Minibinder variants against a bacterial phage head-tail adapter protein

The starting design is a 94-residue minibinder that rests two helices and their connecting loop against strands and loops of a phage head-tail adapter protein. All structures and binding outcomes here are computed, and none has been checked by experiment.

Target sequence: MRKSRTGKMNTIICFWEYQPHKGPEPGDEEKVILYKARAEVYDPSKKDLEILNGKGTKKAVTVVIRDTRGDYIPSNKHYVEIDDYRLQGKWNIIDVRNDISENRFITIILGMIDDV

Starting binder: GPLTKREKVIIRKNKSKKLNEKYWKKVQEIPDTEENREREHKIMKIGNKIIAILQEIQAYLNKYYGDDEKMYKYVKKLFKEIDKYFKKIEKLLQ

Computed backbone of the complex, before any changes:
Amino acid sequence: MRKSRTGKMNTIICFWEYQPHKGPEPGDEEKVILYKARAEVYDPSKKDLEILNGKGTKKAVTVVIRDTRGDYIPSNKHYVEIDDYRLQGKWNIIDVRNDISENRFITIILGMIDDV
Amino acid sequence: GPLTKREKVIIRKNKSKKLNEKYWKKVQEIPDTEENREREHKIMKIGNKIIAILQEIQAYLNKYYGDDEKMYKYVKKLFKEIDKYFKKIEKLLQ
């Protein structure tokens, strides 16, 4: 989707990663929030689902955010948390699609991958 | 009786959570239109600075320094910085 639609970007999402424990004591990795954004959430296309199923993904969702202008660069090493009770959990970033021609929106394909 | 160390930490963590929710309510007040793109970007940039500070407060409070006078002064300084950023956001919302 190359067009913004009024009132559609109302879901809050959080980009995060694990980082080493920073306390004086040894400890587990810590969740570190990298960026929060207002997003529009879509069901993925059938084509995207076929690609994701080949990677062992059980659930998929597409999110669209406004261009960050370099304040944050999405990476497939980052995780996403979606502030929607239906979409709770740790989402992996599978693909990031920038709109280079207009540079207004970033489309991000999210998935939850099974451990085999 | 006076507040325990645990209760003092919980109160400050709850304040941090409440400020995070306040920030997102402010962002949701902006109509999602082309006219508001620059204003939204400015507010999001300030808001992500607020989020970084709130995360630092949570990380600091998760250590066993909660009753330390030094910890109290540091956390208070961070909350004052957040209040400054909220004032900038309110100005941008006008």

On the binder's first helix, W24 lies against target I12, K36 and A37. In the connecting loop, the backbone of I30 hydrogen bonds to target R38, and D32 pairs with target R66. The second helix brings E34, R37, E38 and E40 to the target's cluster of arginines, then runs along its I33 to A37 stretch with M44, N48, I51 and Q55. Every mutation is in the binder, and each variant is built from and compared with the incumbent, the best design so far.

M44V with N48Q is predicted to bind worse. In the incumbent, these second-helix residues meet the same target strand: M44 touches A37, while N48 lies against Y35 and hydrogen bonds to the backbone of K36. The variant has no reliable docked structure, and the loss cannot be assigned to either mutation.

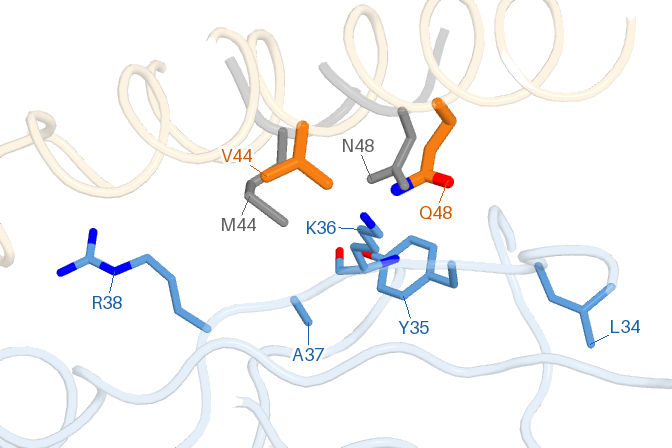
M44V and N48Q near target Y35, K36 and A37, with old side chains gray, new ones orange and target residues blue. Only one of the repeated predictions is pictured each time, with dashes for its possible hydrogen bonds; the text follows the consensus of the predictions, so the two can differ.

I30V with E38I is expected to reduce affinity. Valine retains the backbone through which I30 bonds to target R38, but isoleucine cannot form the salt bridge that E38 makes with target R69. That makes E38I the likelier cause, though the placement is too uncertain to show new contacts.

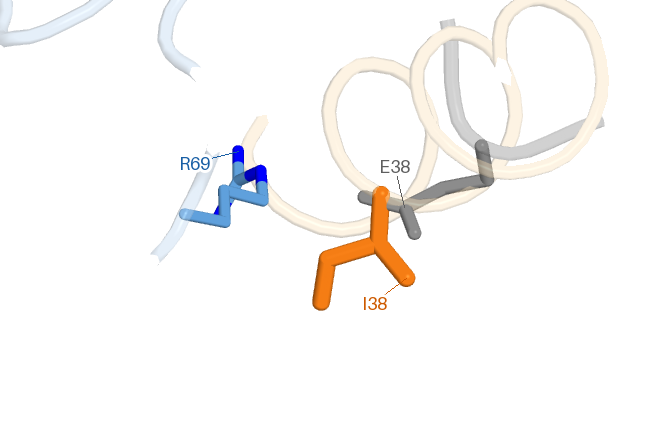
E38I beside target R69.

H41W leaves predicted affinity about the same. The histidine, on the second helix, rests against target R69. The larger tryptophan also reaches target R66 and hydrogen bonds to the backbone of target D67, but the binder sits differently and the added contacts bring no net benefit. H41 stays.

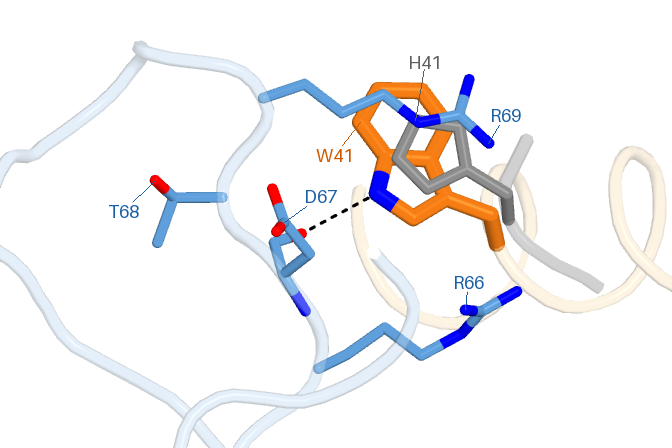
H41W with target R66, D67 and R69, the old binder laid onto the new pose.

With E38I alone, predicted affinity decreases. Again no dependable pose emerges, so this mutation is harmful without I30V. The likely cost is offering a hydrocarbon side chain to target R69 in place of its acidic partner.

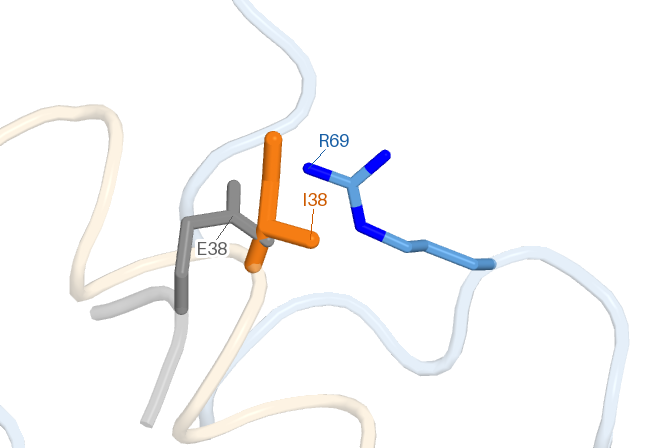
The single mutation E38I near target R69.

R37I is expected to enhance affinity. Binder R37, on the second helix, lies against target R66 and puts a positive charge close to target R69 and R104. Isoleucine keeps the R66 contact without that charge, which plausibly relieves repulsion. The binder shifts, and its K17 gains a salt bridge to target E81 and a backbone hydrogen bond to target K36. This variant becomes the incumbent.

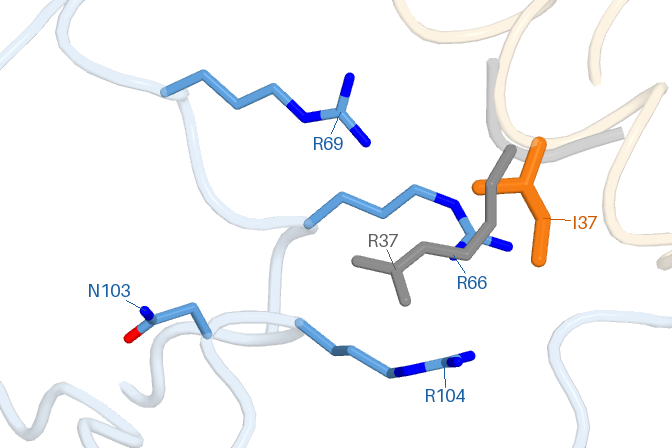
R37I among target R66, R69 and R104.

For E40Q, predicted affinity decreases sharply. Binder E40, also on the second helix, pairs with target R38 and R66 in the starting design. Glutamine has a similar shape but no charge, and the variant finds no convincing placement. A neutral amide seems a poor substitute in this arrangement.

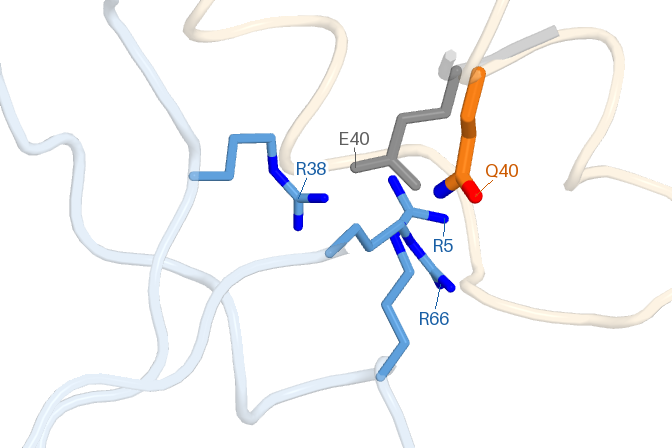
E40Q near target R38 and R66, the variant laid onto the earlier design's pose.

K63M is predicted to bind about as well as the incumbent. The lysine, late in the second helix, only grazes target P24, and methionine makes no consistent contact. The position appears peripheral, and K63 is retained.

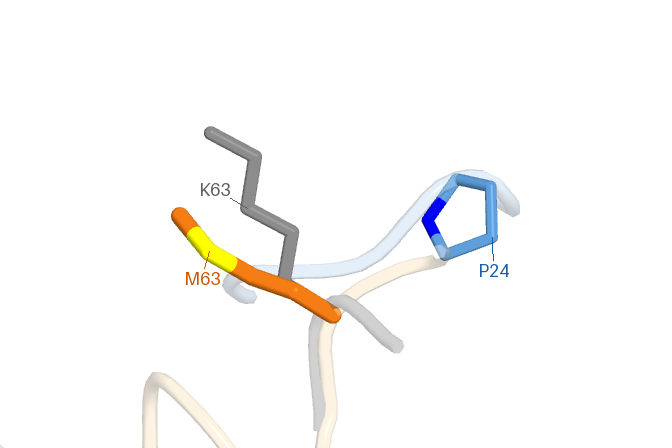
K63M beside target P24.

N48Q alone is predicted to bind far worse. The asparagine's contact with target Y35 and its hydrogen bond to the target K36 backbone give way to a complex that cannot be modelled with confidence. Glutamine carries the same amide one carbon farther out, which suggests that exact reach matters here.

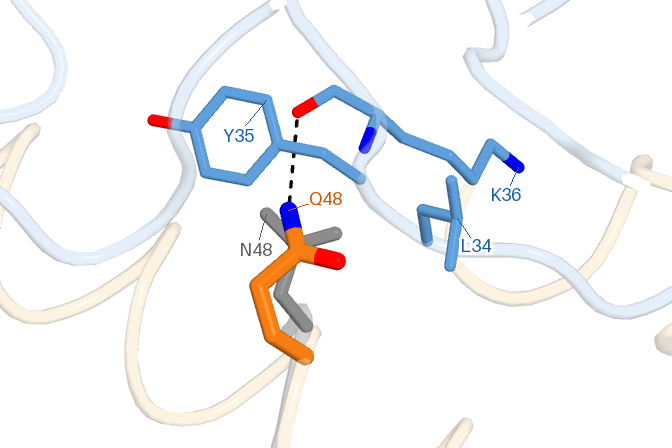
N48Q next to target Y35 and K36.

K17V makes little difference to predicted affinity. On the first helix, the lysine pairs with target E81 but also sits near the like charge of target K31. Valine gives up both and touches target D83. Binder S16 takes over the backbone bond to target K36, and binder K18 pairs with D83, so the gains and losses may cancel. K17 stays.

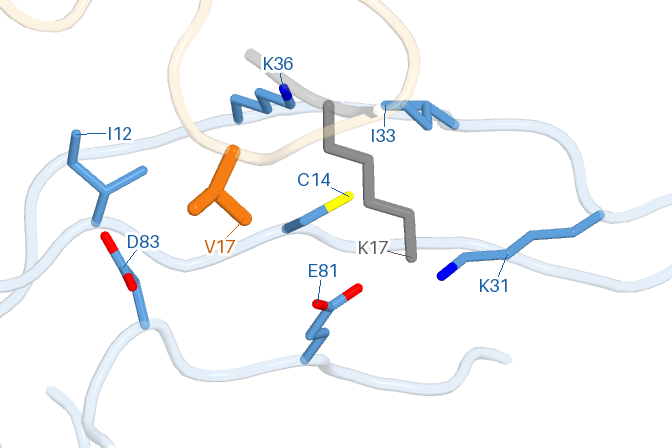
K17V with target K31, K36, E81 and D83.

Q55N with Y65S is expected to enhance affinity greatly. On the second helix, the shorter N55 keeps the hydrogen bond to the target I33 backbone but loses the glutamine's packing against that residue. In the loop beyond, serine only brushes target P24, where tyrosine lay against it. These local changes do not explain the gain. A reseating of the first helix may contribute: binder V27 and Q28 gain backbone hydrogen bonds to target R38, while binder K17 lets go of target K36 and E81. Neither mutation can be credited alone, and both pass into the new incumbent.

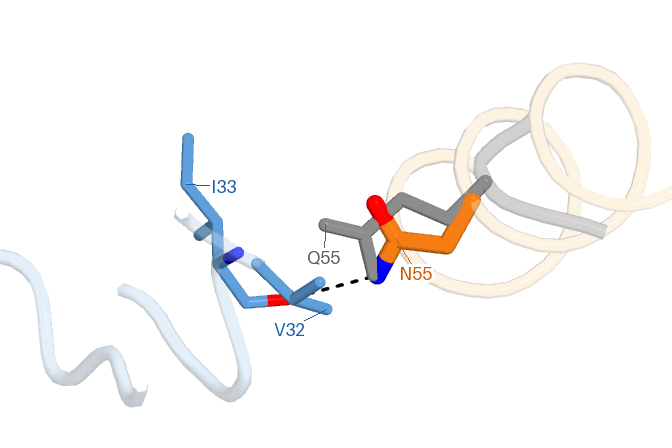
Q55N beside target V32 and I33.

E38D with N48V is predicted to bind much worse. Aspartate still pairs with target R69. Valine touches target I33, Y35 and K36 but cannot make the asparagine's hydrogen bond to the K36 backbone. Farther along the helix, binder N55 and N62 lose their hydrogen bonds to target I33 and E30. This loosening may explain the drop, although the two mutations are not separated here.

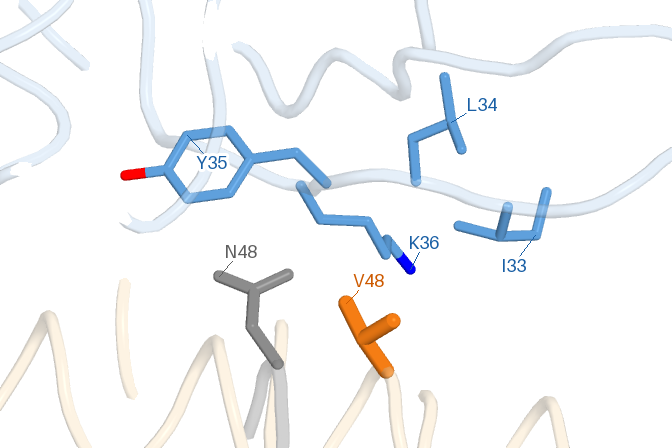
N48V against target I33, Y35 and K36.

With E40V, predicted affinity increases. In this incumbent, binder E40 bridges only to target R38. Valine packs against that arginine instead, as binder V27 and M44 now do, and binder D32 picks up the salt bridge. Nonpolar packing around the arginine, with another acid meeting its charge, may be why valine is favored where polar glutamine was not, though the two were tried on different incumbents. E40V is carried forward.

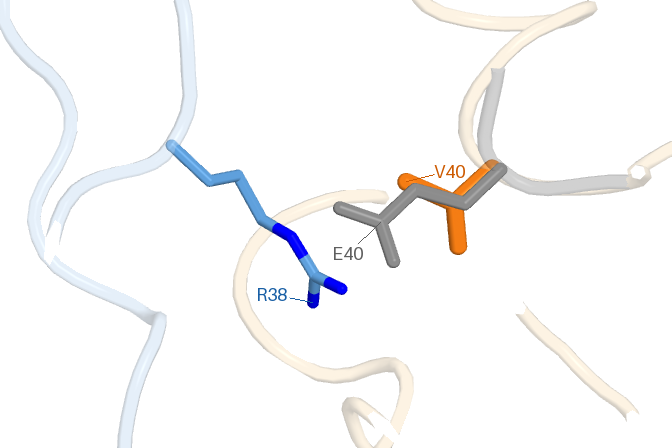
E40V beside target R38.

N55S is expected to reduce affinity substantially. The asparagine hydrogen bonds to the target I33 backbone, whereas serine touches and bonds to target K36, with the binder in a different pose. Both glutamine and asparagine reach I33, so serine may be too short to hold this end of the helix in place.

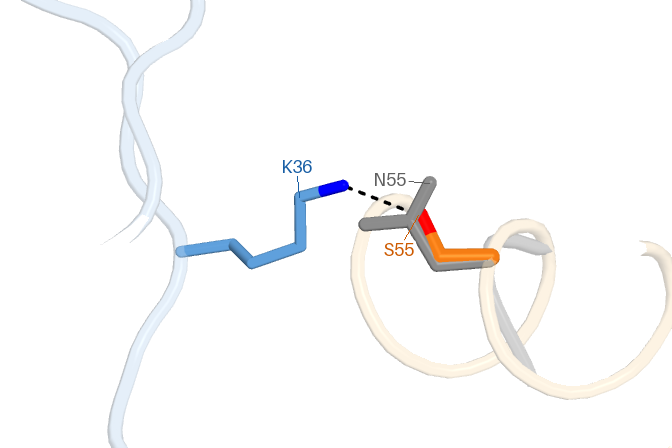
N55S near target K36, the old binder laid onto the new pose.

For E38Y with S65R, predicted affinity decreases steeply. Tyrosine forfeits the salt bridge to target R69, and neither new side chain finds a lasting partner. The binder shifts, with its W24 leaving target K36 for T6 and M9, and its V27 releasing target R38. Losing the acid is a plausible cause, but S65R may contribute.

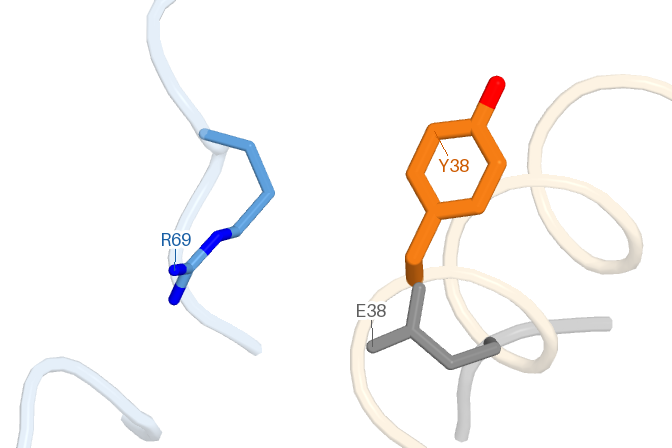
E38Y near target R69.

N48Y is predicted to bind far worse. The asparagine's contact with target Y35 and bond to the target K36 backbone are lost. In a different pose, tyrosine lies across target K36, A37 and R38 and bonds to the R38 backbone. The ring probably cannot fit the original seat, and its new contacts do not compensate.

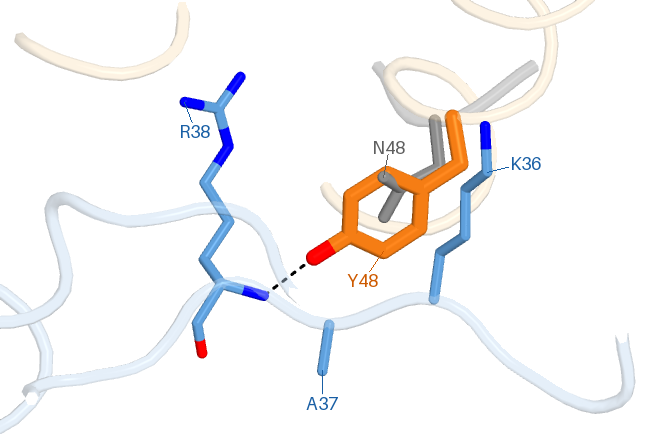
N48Y with target K36, A37 and R38, the old binder laid onto the new pose.

E38D alone is expected to reduce affinity. The salt bridge to target R69 survives, but the binder shifts, again drawing its W24 away from target K36 and its V27 away from target R38. The shorter acid may keep its partner only at the expense of these first-helix contacts, so charge alone appears insufficient.

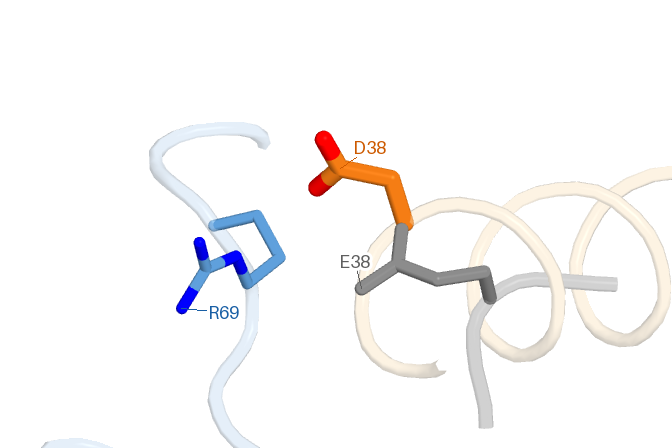
E38D beside target R69.

The best design overall carries R37I, E40V, Q55N and Y65S. It is predicted to bind far better than the start, with a confidently modelled interface.

Final binder: GPLTKREKVIIRKNKSKKLNEKYWKKVQEIPDTEENIERVHKIMKIGNKIIAILNEIQAYLNKYSGDDEKMYKYVKKLFKEIDKYFKKIEKLLQ

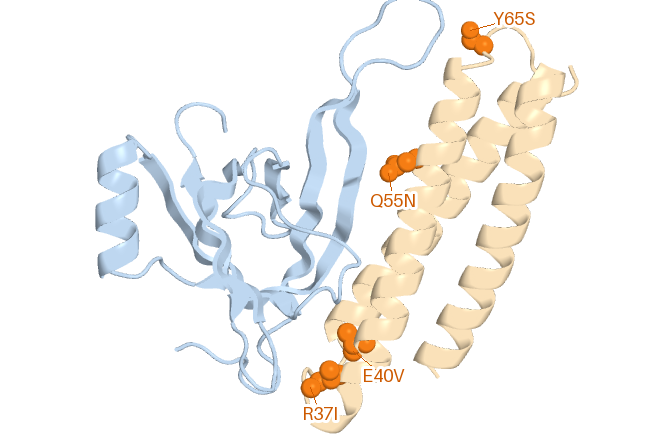
The final complex, with the target pale blue, the binder pale orange and side chains that differ from the start as orange spheres.

Along the target's I33 to A37 stretch, the predictions favor amides of the right length bonding to the backbone. Binder position 48 prefers asparagine, opposite target K36, and every variant replacing it is predicted to bind worse. Position 55 suits asparagine opposite target I33, a choice that arrived together with serine at 65, and does not suit serine itself. Binder W24, M44 and I51 supply nonpolar packing around these bonds.

At the target's arginines, the predictions favor well-placed acids beside nonpolar side chains. Binder position 38 needs glutamate for target R69, while binder D32 serves target R38 and R66. Isoleucine at 37 and valine at 40 lie against those last two arginines, and the backbones of binder V27 and I30 bond to R38. The mutations tried at 17, 41 and 63 offer no predicted gain. The things to avoid are a positive charge at 37, glutamine at 40, a shorter or uncharged side chain at 38, and changes that add local contacts while pulling the helices from their seat.